# Editing a minibinder against an OmpR family response regulator

A phenylalanine on a surface loop is the landmark of this site on a DNA-binding OmpR family response regulator from Sphingomonadales. Beside it lies a hydrophobic patch with a charged rim, which a 68-residue minibinder covers with its first and third helices. All structures and binding changes here are computational predictions, not experimental observations.

Target: MTQTQPRLLLIDDEPALAEFLAGAATSSGFQPIIADDHEHFRRCYVEDSPELVAIDLGMPGMDGIELLRFLAEQKACQPILIISGFDRRILESAFNLGEEMGLKMVGPVSKPARLEELEMLLVQLREQLVR

Starting binder: SFSLEVREIAFRAFFRLYYRAKKKGIDDDDEIIEILERASEEYPEDVREYLLELIEAYREYVEERRRQ

Each mutant is compared with the parent sequence, the best design up to that point. Edits always refer to the binder.

## 1. R12N+L54M+E60A

Binder Arg12 and Glu60 form salt bridges with target Asp63 and Arg89, respectively, while Leu54 grazes target Ile90. Our model estimates that the edits diminish binding. It cannot place the mutant reliably, so the new contacts are unknown. Removing charge pairs from both helices at once may be the cost.

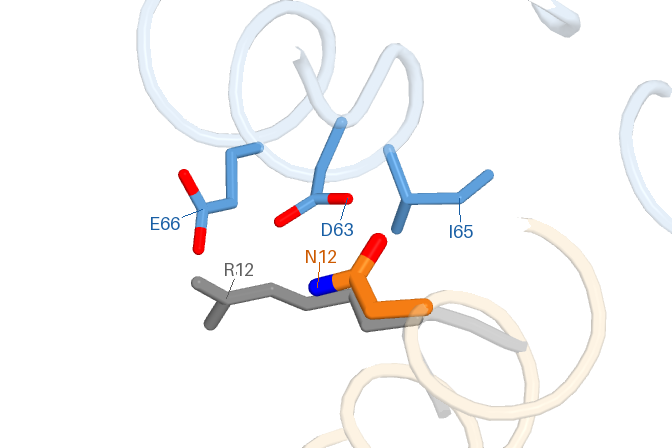
R12N near target Asp63, Ile65 and Glu66, with the old side chain gray, the new one orange and target residues blue. Only one of the repeated predictions is pictured each time, with dashes for its possible hydrogen bonds; a bond that most other predictions lack is treated as absent in the text.

## 2. F11W+R16I

Binder Phe11 rests against target Ile65, Ser93 and Ala94, and Arg16 brushes target Asp63. Compared with the parent sequence, the pair produces looser predicted binding. No dependable complex emerges. Tryptophan may be too bulky here, though isoleucine also removes a positive charge near an acid.

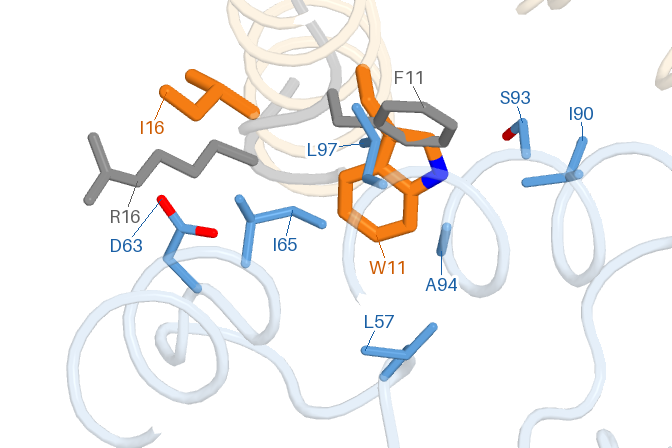
F11W+R16I with target Asp63, Ile65, Ser93 and Ala94.

## 3. E8Q+Y19F+Y50R

Binder Glu8 pairs with target Arg69, Tyr19 hydrogen-bonds to the backbone of target Gly58, and Tyr50 lightly touches target Ser93. The predicted interaction suffers greatly, and the binding mode is unresolved. Glutamine lacks the charge and phenylalanine the hydroxyl that these bonds use, but the effects cannot be separated.

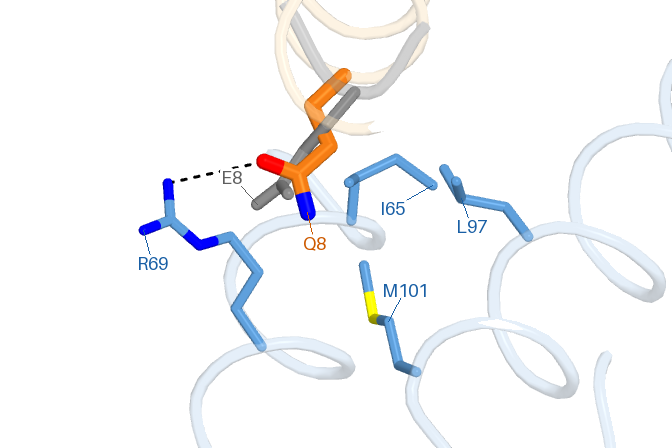
E8Q with target Ile65, Arg69, Leu97 and Met101.

## 4. L4V+R12N

Binder Leu4 lies against target Leu97, Glu100 and Met101, while Arg12 contacts target Ile65 and pairs with Asp63. Our model estimates that these edits boost binding, and the mutant becomes the parent sequence.

Val4 no longer reaches Met101, and Asn12 touches Asp63 without a salt bridge. Smaller side chains may let helix 1 settle more comfortably, although the contacts do not explain the gain. R12N alone now seems an unlikely cause of mutant 1's decline.

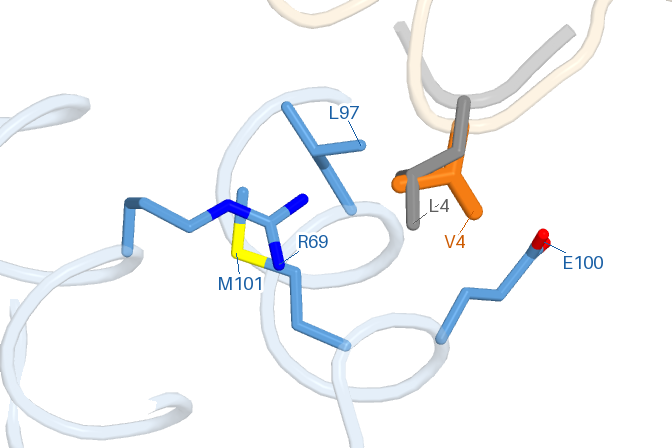
L4V with target Leu97, Glu100 and Met101.

## 5. E8R+Y19F+A57S

Binder Glu8 forms its salt bridge with target Arg69, Tyr19 bonds to target Gly58, and Ala57 sits against target Arg89. Relative to the parent sequence, the edits give looser modelled binding.

Arg8 finds a new partner in target Glu66 but puts positive charge close to Arg69. Phe19 keeps the ring contacts without the hydrogen bond, and Ser57 still touches Arg89. Repulsion and the missing bond plausibly outweigh the new pairing.

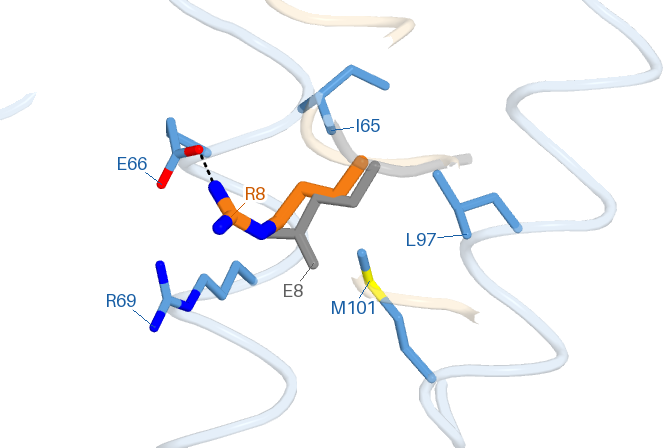
E8R with target Ile65, Glu66, Arg69 and Met101.

## 6. V4M+E8D+F14Y

Binder Val4 contacts target Leu97 and Glu100, Glu8 pairs with target Arg69, and Phe14 nestles against target Phe86 and Ile90. The computed interaction suffers severely, with no trustworthy arrangement of the chains. Aspartate keeps the charge but may fall short of Arg69; the longer methionine, or a tyrosine hydroxyl among nonpolar groups, could also contribute.

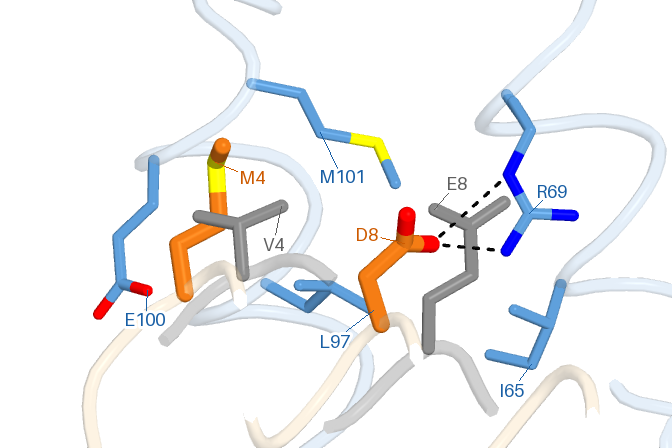
V4M+E8D with target Arg69, Leu97, Glu100 and Met101.

## 7. Y19K+Y50G

Binder Tyr19 covers target Gly58, Pro60 and Phe86, while Tyr50 only skims target Ser93. Our model estimates that the pair sharply diminishes binding, and it leaves the pose uncertain. Lysine offers no flat surface to the target loop, and glycine may destabilize helix 3.

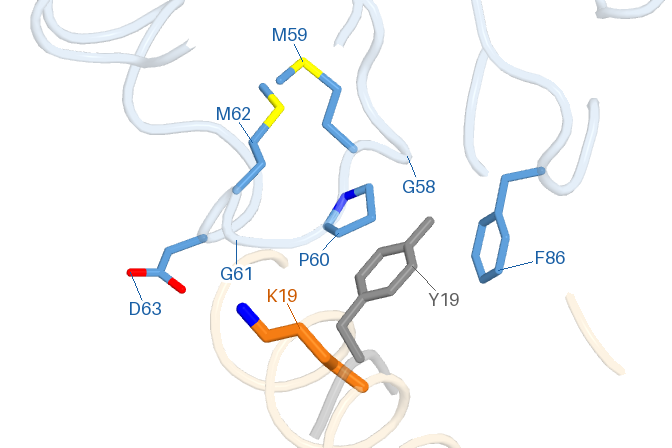
Y19K with target Gly58, Pro60 and Phe86.

## 8. F15W+Y61W

Binder Phe15 sits against target Ile65 and Phe86, and Tyr61 leans on target Asp87. The two tryptophans produce much looser predicted binding than the parent sequence. There is no reliable structure to inspect, but larger rings may crowd the region around Phe86.

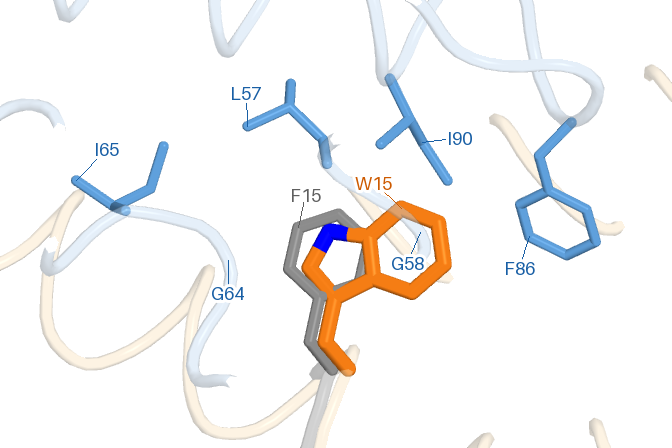
F15W with target Leu57, Ile65, Phe86 and Ile90.

## 9. E8A+F11Y

Binder Glu8 pairs with target Arg69, and Phe11 fills the space among target Ile65, Ser93, Ala94 and Leu97. The modelled interaction suffers heavily, and the mutant cannot be positioned with confidence. Alanine cannot form the salt bridge, and tyrosine may push a hydroxyl into a tight, largely nonpolar space.

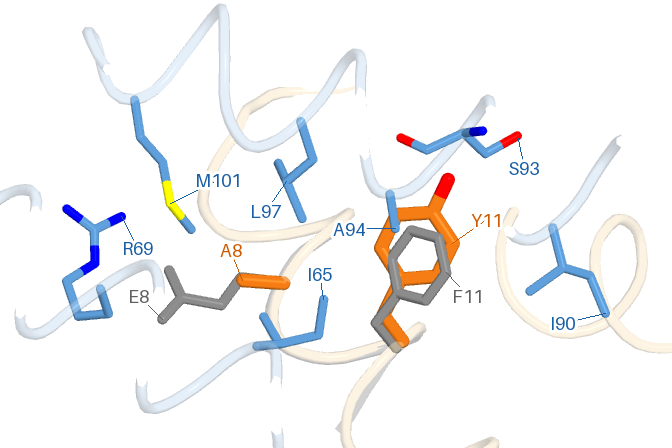
E8A+F11Y overlaid on the parent's pose, with target Ile65, Arg69, Ser93 and Leu97.

## 10. F11L+Y61Q

Binder Phe11 occupies that same space, while Tyr61 touches target Asp87 without a hydrogen bond. Our model estimates that the edits boost binding, and both are carried forward.

Leu11 still meets Ile65, Ser93 and Leu97, and binder Phe15 now also reaches target Leu57 and Ile90. Gln61 hydrogen-bonds to the backbone of target Gly85 and Asp87. Leucine may let the helix sit closer while the amide secures the loop, though neither edit is tested alone.

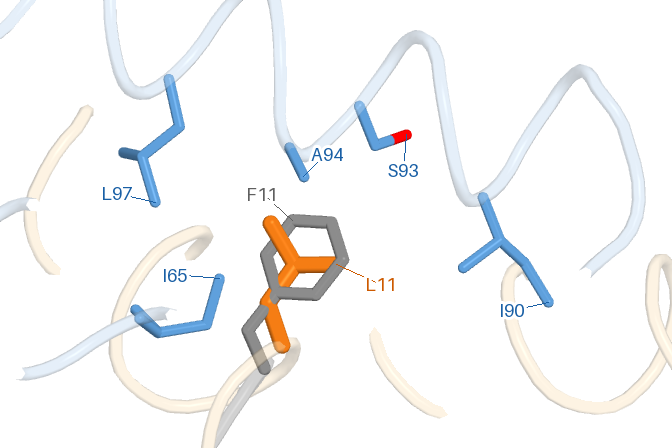
F11L with target Ile65, Ser93, Ala94 and Leu97.

## 11. L11I+F15Y

Binder Leu11 contacts target Ile65, Ser93 and Leu97, and Phe15 lies among target Leu57, Ile65, Phe86 and Ile90. Against the parent sequence, this mutant shows looser computed binding.

Ile11 keeps the same neighbors. Tyr15 gains a hydrogen bond to target Ser84 but leaves Ile65, and binder Leu54 parts from Ile90. Accommodating the hydroxyl or isoleucine's branched shape may disturb packing more than the new bond repays.

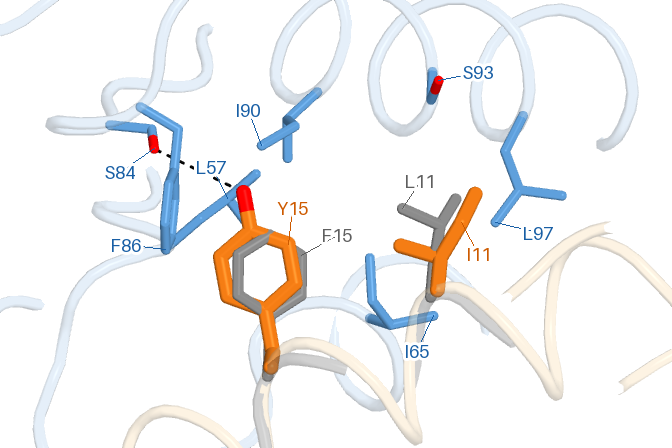
L11I+F15Y with target Leu57, Ile65, Ser84, Phe86 and Leu97.

## 12. Y18N+L54F

Binder Tyr18 rests on target Phe86, and Leu54 on target Ile90. The predicted interaction suffers.

Asn18 still touches Phe86 and Phe54 extends to target Ser93, but binder Tyr19 loses its hydrogen bond to target Gly58. Less cover for Phe86, or extra bulk beside Ile90, may shift the binder.

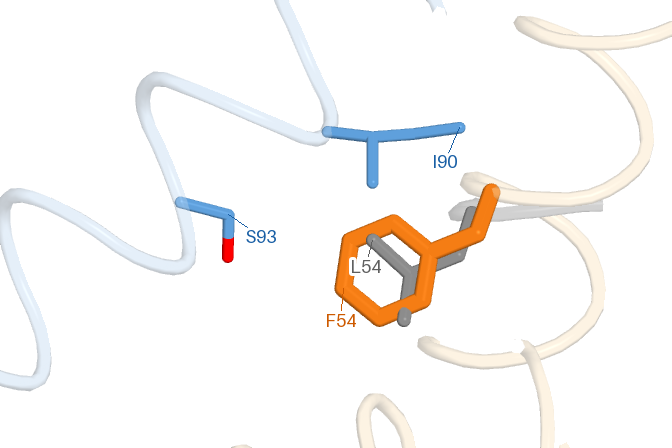
L54F with target Ile90 and Ser93.

## 13. E8Q+F15I+E56L

Binder Glu8 pairs with target Arg69, Phe15 fills its hydrophobic niche, and Glu56 makes no lasting target contact. Our model estimates that the edits greatly diminish binding.

Gln8 touches Arg69 without a salt bridge, Ile15 misses target Ile90, and Leu56 stays clear of the target. Binder Arg16 also loses salt bridges to target Asp63 and Glu66. Weaker charge pairing and a less well filled niche probably add up.

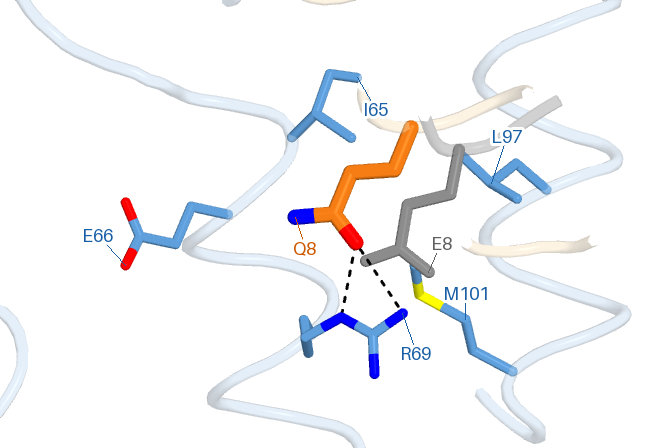
E8Q with target Ile65, Glu66, Arg69 and Leu97.

## 14. V4E+E60D

Binder Val4 touches target Glu100, and Glu60 pairs with target Arg89. The edits produce predicted binding about equivalent to that of the parent sequence, which is retained.

Asp60 preserves the salt bridge. Glu4 gains one with target Arg69 but lies near the like-charged Glu100, so attraction and repulsion may cancel.

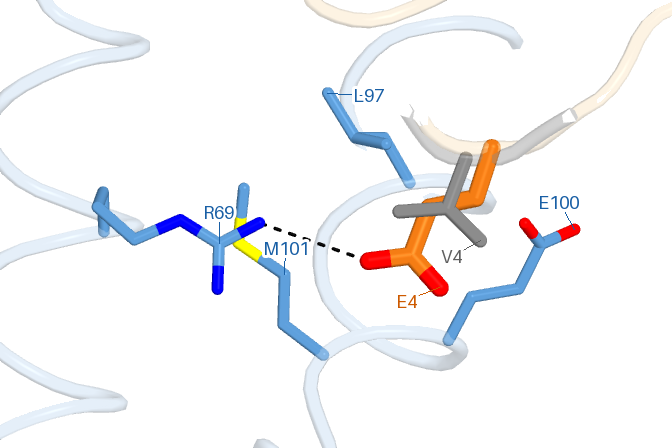
V4E with target Arg69 and Glu100.

## 15. L17H+Y19R+Y58H

Binder Leu17 has no persistent target contact, Tyr19 bonds to target Gly58 and spans Met59, Pro60 and Phe86, and Tyr58 adjoins Phe86. The modelled interaction benefits, and this mutant becomes the parent sequence.

Arg19 gives up the Gly58 bond and lies along target Pro60, Gly61 and Met62. His58 stays against Phe86, His17 remains off the interface, and binder Arg65 gains a hydrogen bond to the backbone of target Gly85. Arginine's flat guanidinium may suit the loop better than lysine's tip, but both were tried alongside other edits.

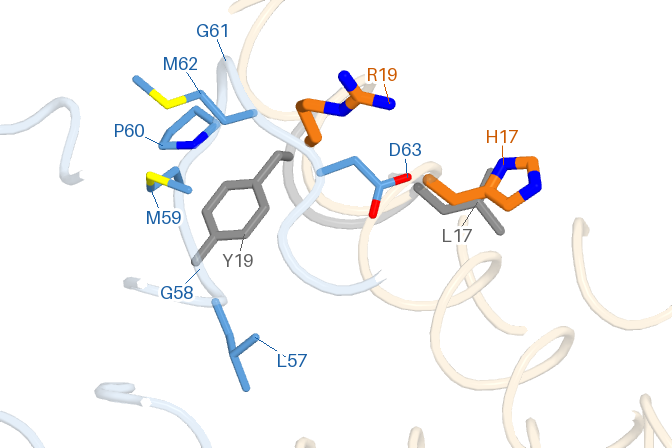
L17H+Y19R with target Gly58, Pro60, Gly61 and Met62.

## 16. R7M+A10G

Binder Arg7 forms a salt bridge with target Glu100, while Ala10 makes no regular target contact. Our model estimates that the pair diminishes binding.

Met7 trades the salt bridge for contact with target Leu97, Gly10 stays off the target, and binder Arg65 loses its bond to Gly85. The lost charge pair and a more flexible helix are both plausible causes.

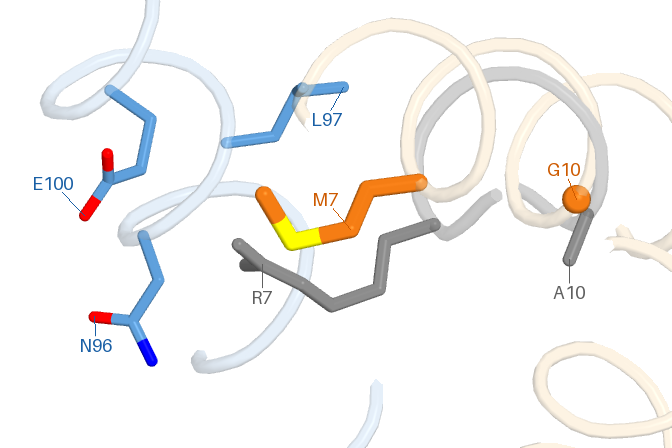
R7M+A10G with target Asn96, Leu97 and Glu100.

## The final design

The best design is mutant 15, which carries L4V+F11L+R12N+L17H+Y19R+Y58H+Y61Q relative to the start. It is predicted to bind far better than the starting binder, and its interface is modelled with confidence.

Final binder: SFSVEVREIALNAFFRHYRRAKKKGIDDDDEIIEILERASEEYPEDVREYLLELIEAHREQVEERRRQ

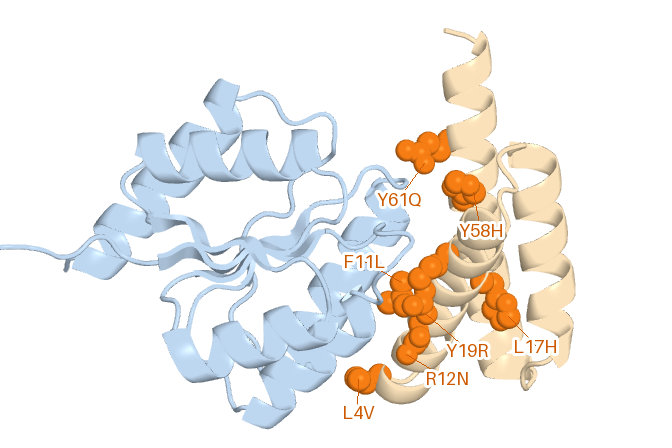
The final complex, with the target pale blue, the binder pale orange and side chains that differ from the start as orange spheres.

## What the target wants

The predictions favor a closely fitted hydrophobic center, although edits were always combined and single-position preferences remain inferences. Binder Leu11 suits the space beside target Ile65 and Leu97, and Phe15 the niche among Leu57, Ile65, Phe86 and Ile90. Binder Phe14, Tyr18 and His58 surround target Phe86, while Leu54 and Ala57 cover Ile90.

At the rim, the predictions favor complementary charges: glutamate at binder position 8 for target Arg69, arginine at 7 for Glu100, and either acid at 60 for Arg89. Every mutant that replaces Glu8 fares worse. The target's loops suit polar side chains, with binder Gln61 and Arg65 bonding to the backbone around Gly85 and Arg19 lying along Pro60 to Met62. Binder positions 4 and 12 do well with the compact valine and asparagine.

The predictions argue against tryptophan or tyrosine at binder positions 11 and 15, a smaller side chain at 15, positive charge beside target Arg69, and glycine within the binder's helices.